The target is L-rhamnose mutarotase from the diatom class Mediophyceae, and the sequence used here may be a single domain of the protein. The site is a surface where an exposed, glycine-containing loop lies beside helical segments and a second loop near the C-terminus. The binder is a nanobody (VHH) of 124 residues, numbered sequentially along its chain and not by an antibody scheme. All structures and outcomes come from structure prediction, not measurement, and real binding may differ.

Target sequence: MPRRFFLKATLRPEKEQAYIDEHDNIYPEVSKGLRSAGVINLHIWKEALQLFMLIEMEDDKDLSVFGEGSDYRKSSPRVVEWEDKMATEFHSGWTQIEEIHSSDNWK

Starting nanobody: QVQLQESGGGLVQAGESLRLSCAASGGTSKILILGWFRQAPGKEREFVASIWANGDYTYAMDFVKGRFTISRDNSKNTLYLQMNSLKPEDTAVYYCAASVRLGYGVKEEEYDYWGQGTQVTVSS

On the target, L63, S64, F66, R73 and D84 lie in helices and L7 lies in a strand. D62, the stretch from G67 to S70 and the stretch from G93 to Q96 lie in loops.

The starting nanobody uses all three of its complementarity-determining regions (CDRs). In CDR1, L32 rests against target Q96. In CDR2, W52, Y57 and Y59 cover the target surface from L63 to S70. In CDR3, R101 lies against target G93 and T95, L102 meets a hydrophobic patch, Y104 and V106 touch target E68, and K107 forms a salt bridge with target D84. Each mutant carries one edit to the nanobody and is compared with the best design so far, initially the starting sequence.

The L102E mutant scores far below the starting design. In CDR3, L102 packs against target L7, F66 and W94, and its backbone forms a hydrogen bond with the backbone of W94. With glutamate there, the model cannot place the nanobody with confidence. A carboxylate is costly to remove from water, and these largely nonpolar neighbors probably offer little in return.

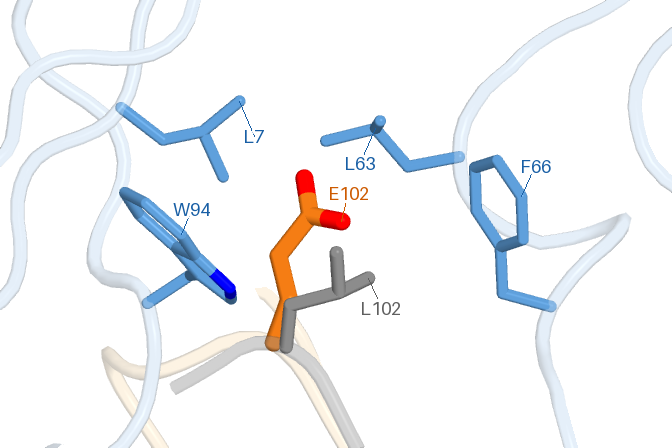
L102E laid onto the earlier design's pose near target L7, L63, F66 and W94, with the old side chain in gray, the new one in orange and target residues in blue. In every panel, a dashed line is a polar contact in that particular model; the text counts only contacts that most of the models share.

For Y57D, in CDR2, the predicted effect is negative. The tyrosine lies against target S64 and hydrogen bonds to the backbone of E68, G69 and S70, whereas the mutant has no dependable modelled pose. Aspartate may be too short to reach that backbone, and it would bring a negative charge toward a loop that already carries the acidic E68.

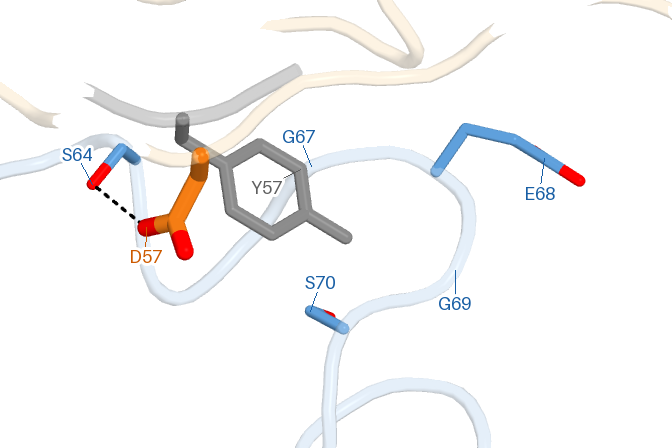
Y57D with target S64, G67, E68, G69 and S70.

Y57I also comes out behind the starting design in the prediction. Its placement on the target is uncertain, so no new contacts can be assigned. Isoleucine is uncharged, but it branches close to the main chain and has no polar group to offer in place of the tyrosine hydroxyl. It is plausibly a poor match for target S64 and the exposed backbone of the neighboring loop.

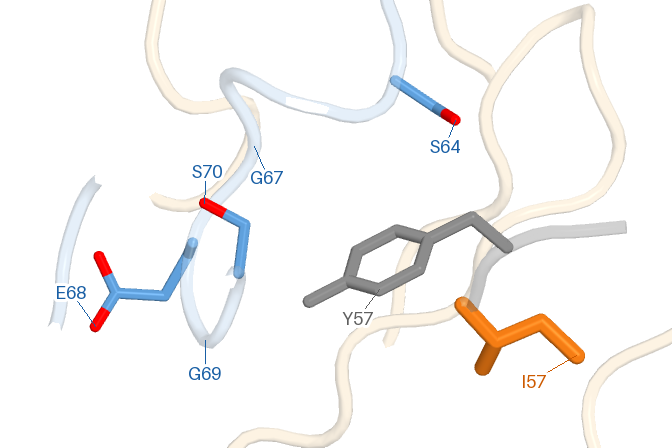
Y57I superimposed on the earlier design's pose, beside target S64 and G67 through S70.

W52D is a much poorer predicted binder than the starting design. The tryptophan, in CDR2, spreads over target L63, S64 and G67, and no reliable complex emerges once it is replaced. Glycine has no side chain, so the target backbone at G67 is open to a flat ring. Aspartate would cover little of this surface and would put a charge next to the nonpolar L63, either of which could account for the loss.

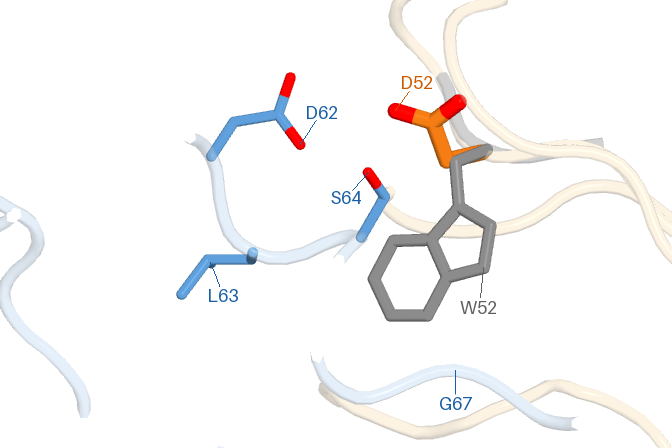
W52D placed in the earlier design's pose, with target D62, L63, S64 and G67.

With V106N, the nanobody ranks lower than the starting design. This CDR3 valine packs against target E68, and the asparagine mutant yields no trustworthy arrangement of the two chains. Although glutamate ends in a charge, the carbons leading to it are nonpolar and can support a small hydrophobic neighbor. An amide may be less suited to that role.

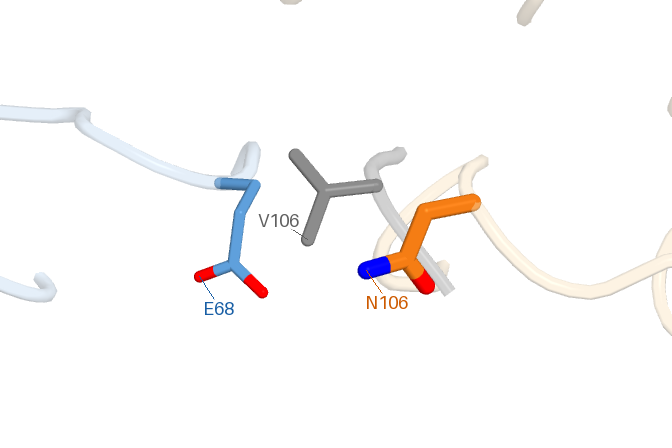
V106N and target E68.

The Y57W mutant falls far behind the starting design in the prediction. The model settles on no convincing pose to replace the one in which tyrosine bonds to the target's E68 to S70 backbone. Tryptophan keeps an aromatic ring, but it is wider and presents its hydrogen bond donor at a different place and angle. Aromatic character alone is evidently not enough here.

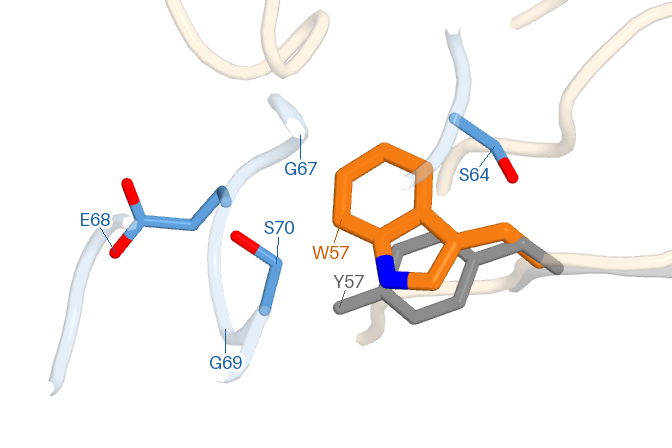
Y57W overlaid on the earlier design's pose, alongside target S64 and G67 through S70.

Y57Q scores about level with the starting design and is not carried forward. Glutamine keeps the contact with target S64 but makes none of the tyrosine's hydrogen bonds to the loop backbone. Neither those bonds nor the ring can therefore be indispensable in the prediction. A neutral, flexible side chain with a polar tip may simply sit comfortably here, in a way that aspartate, isoleucine and tryptophan do not.

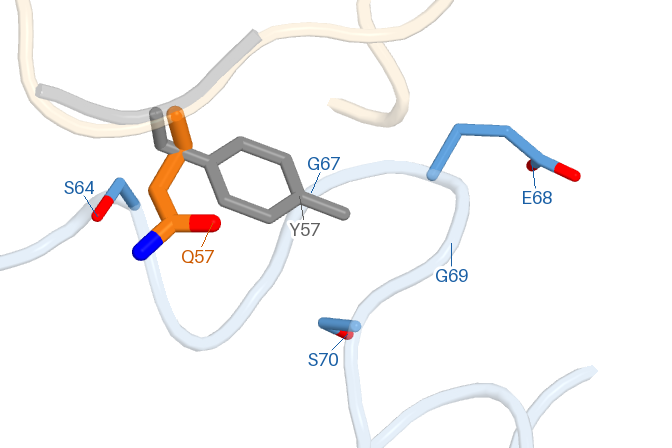
Y57Q near target S64, G67, E68, G69 and S70.

The predicted effect of L102K is strongly negative. The leucine's packing against target L7, F66 and W94 gives way to an unresolved binding mode. Lysine has a long hydrocarbon stem, but its charged end still needs water or a polar partner. Since charges of both signs fare badly, the likely requirement at this position is a nonpolar side chain.

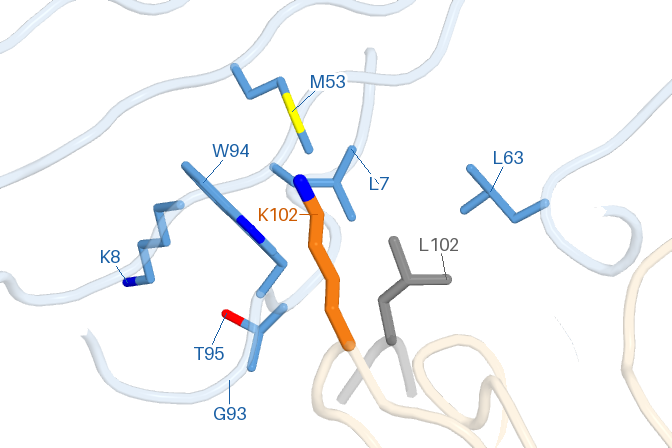
L102K laid onto the earlier design's pose, among target L7, K8, M53, L63, G93, W94 and T95.

V100Q ranks lower than the starting design. The valine, in CDR3, only grazes target W94, T95 and Q96, yet the mutant cannot be positioned reliably. Such slight contact does not explain the result. One possibility is that valine helps to shape CDR3 and so sets the position of nearby L102.

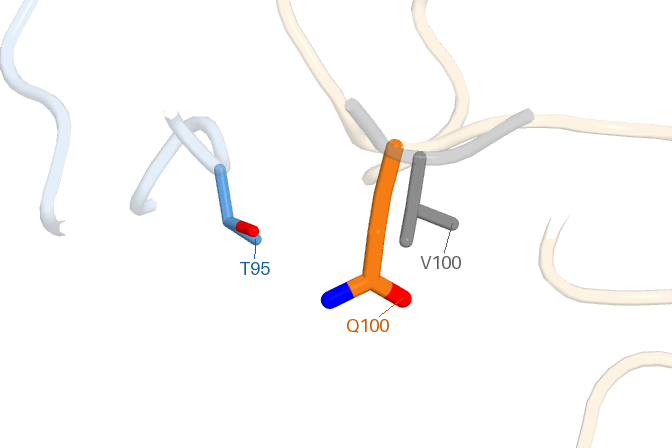
V100Q and target T95.

W52F comes out ahead of the starting design in the prediction and becomes the best design so far. Phenylalanine packs against the same target residues as tryptophan, namely L63, S64 and G67, so the contacts alone do not account for the gain. The smaller ring may settle more easily on this patch while keeping the flat, nonpolar face that aspartate lacks. The mutants that follow are built with F52.

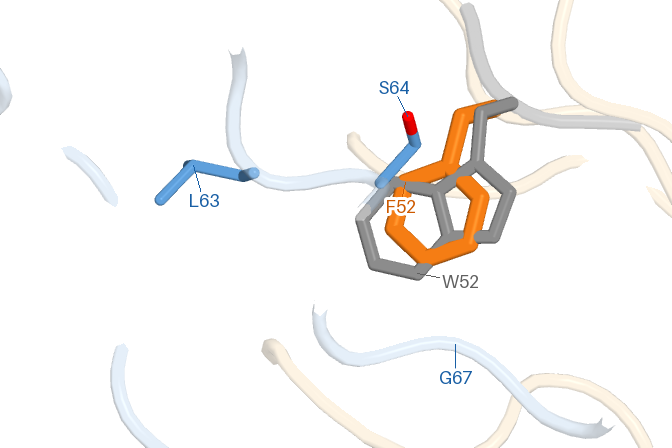
W52F against target L63, S64 and G67.

Adding Y104N gives a better predicted binder than W52F alone, and the edit is kept. In CDR3, the tyrosine packs against target E68, R73 and D84, hydrogen bonds to R73 and D84, and pairs its backbone with that of E68. Asparagine retains the backbone bond and the packing on E68 and R73, but gives up the bond to R73 and all contact with D84. The design thus improves despite losing contacts. The backbone pairing may be what matters most, with a compact neutral amide fitting among these charged residues more easily than a large ring.

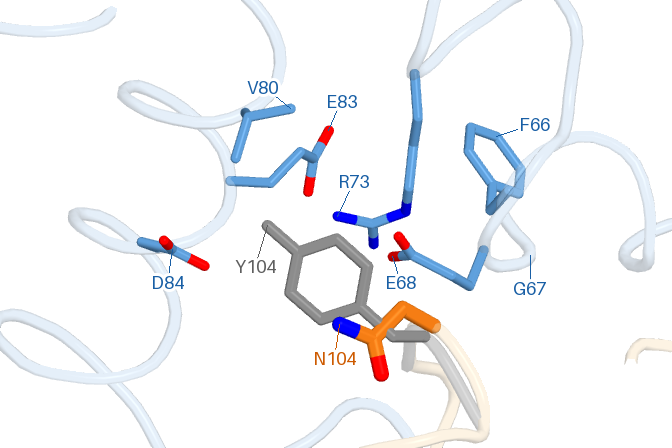
Y104N with target F66, G67, E68, R73, V80, E83 and D84.

N104D scores far below the best design so far, which carries F52 and N104. Asparagine bonds through its backbone to target E68 and packs on E68 and R73, while the aspartate mutant has no well-defined pose. The two side chains are almost the same size, which points to the charge or to the loss of the amide's donor group. Repulsion from E68, and perhaps from D84, may outweigh any attraction to R73.

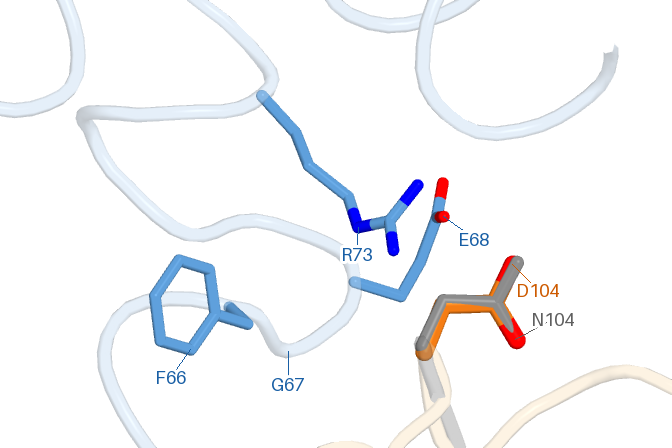
N104D superimposed on the earlier design's pose, near target F66, G67, E68 and R73.

For F52D, the predicted effect is large and negative. The phenylalanine's contacts with target L63, S64 and G67 are replaced by a complex too uncertain to interpret. Aspartate at this position fares as badly here as it does in the starting design, which supports the inference that the patch needs nonpolar cover.

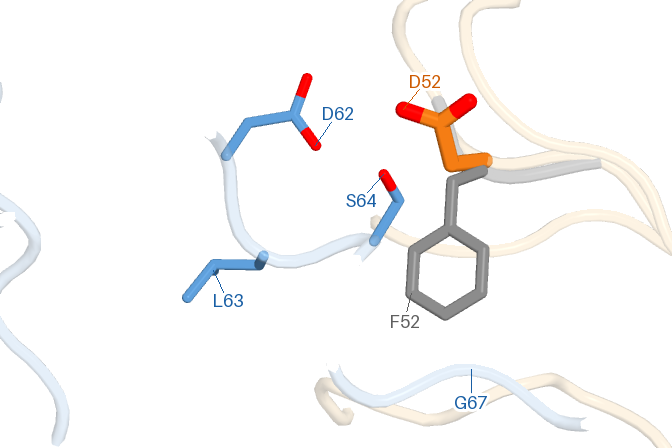
F52D overlaid on the earlier design's pose, with target D62, L63, S64 and G67.

G55S ranks higher than the best design so far and takes its place, joining F52 and N104. The glycine, in CDR2, makes only marginal contact with target D62. Serine forms hydrogen bonds with both D62 and S64. Its hydroxyl can donate and accept hydrogen bonds while adding little bulk, and the new bonds are the likely source of the gain.

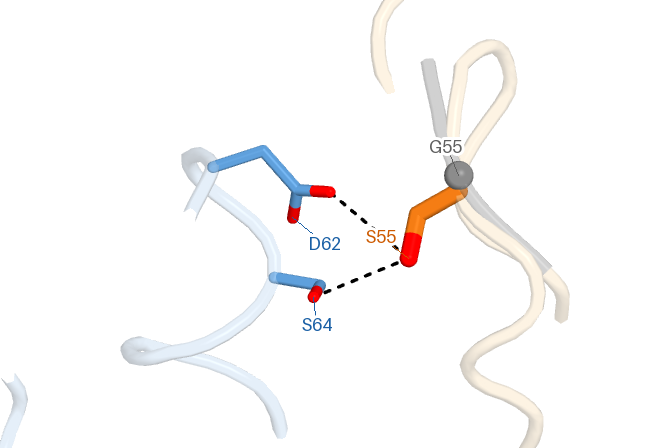
G55S beside target D62 and S64.

Y57W, now made alongside F52, S55 and N104, is a much poorer predicted binder than the best design so far. In that design, Y57 packs on target S64 and G67 and hydrogen bonds to the backbone of E68 and S70. This time tryptophan has an interpretable pose, lying against S64, G69 and S70 without the backbone bonds or the G67 contact. Glutamine lacks those bonds too and holds level in the starting design, so their loss is unlikely to be the whole cause. The bulk of the indole ring may also disturb how CDR2 sits on the target loop.

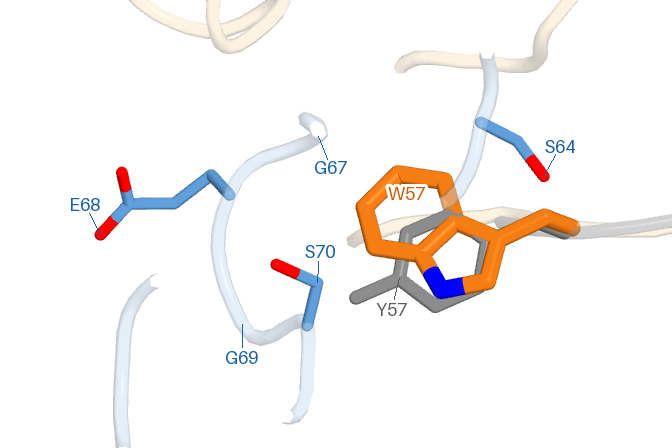
Y57W with target S64 and G67 through S70.

The F52I mutant comes out far behind the best design so far in the prediction. Isoleucine still touches target S64 but loses L63 and G67, and the hydrogen bond from nanobody S55 to target D62 also disappears. Being hydrophobic is therefore not sufficient at position 52. A flat ring seems to span the patch in a way that a branched chain cannot, and it may also hold the rest of CDR2 in position.

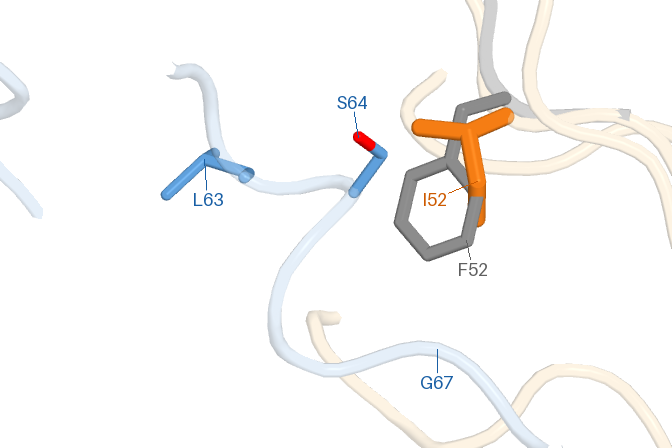
F52I near target L63, S64 and G67.

V106N, made in the same background of F52, S55 and N104, scores far below the best design so far. Asparagine packs against target E68 as valine does, and nanobody N104 even gains a hydrogen bond to E68. These contacts do not explain the drop. The cost of partly burying an amide, or a change in the preferred shape of CDR3, could be responsible, and either would fit the loss seen for this edit in the starting design.

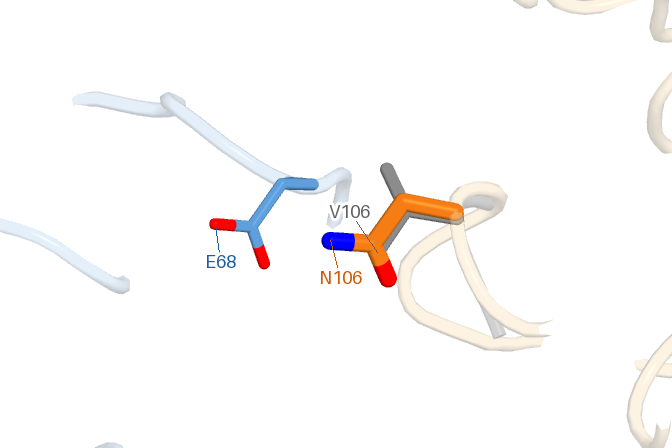
V106N next to target E68.

The best design overall combines W52F, Y104N and G55S. It ranks far higher than the starting nanobody in the prediction, and its interface is modelled with confidence.

Final nanobody: QVQLQESGGGLVQAGESLRLSCAASGGTSKILILGWFRQAPGKEREFVASIFANSDYTYAMDFVKGRFTISRDNSKNTLYLQMNSLKPEDTAVYYCAASVRLGNGVKEEEYDYWGQGTQVTVSS

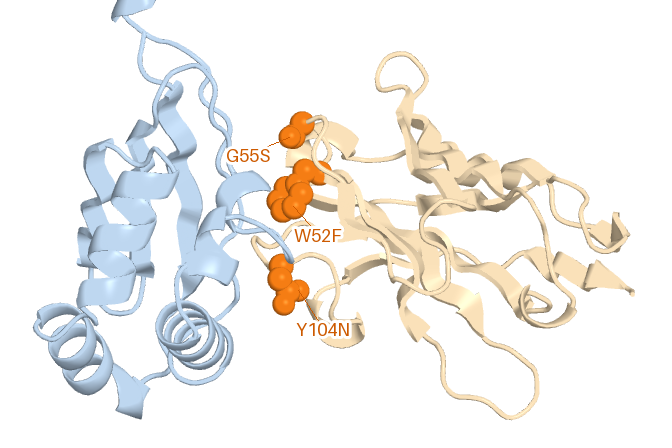
The whole final complex, with the target in pale blue, the nanobody in pale orange and the side chains that differ from the start as orange spheres.

The predictions favor a binder that covers this target's nonpolar patches and meets its polar rim with mostly neutral groups. Nanobody positions 52 and 102 appear to carry the hydrophobic part of the interface. Position 52 favors an aromatic ring over target L63, S64 and G67, with phenylalanine ahead of tryptophan. Position 102 favors leucine over either charged residue tried; in the final model it packs on target L7, L63 and F66 and bonds through its backbone to W94.

At the rim, the predictions favor serine at 55 for hydrogen bonds to target D62 and S64, and asparagine at 104, where the nanobody backbone pairs with target E68. Position 57 takes tyrosine, with glutamine about equal in the starting design. Valine is preferred to the amides tried at 100 and 106. L32, Y59, R101 and the salt bridge from K107 to target D84 remain in the final interface, but their importance is untested.

The changes to avoid, by these predictions, are charge at 102, aspartate at 52, 57 or 104, isoleucine at 52 or 57, and tryptophan at 57. Extra contacts are not in themselves a sign of better predicted binding, since the shape and charge of each side chain also appear to need to suit its patch of the target.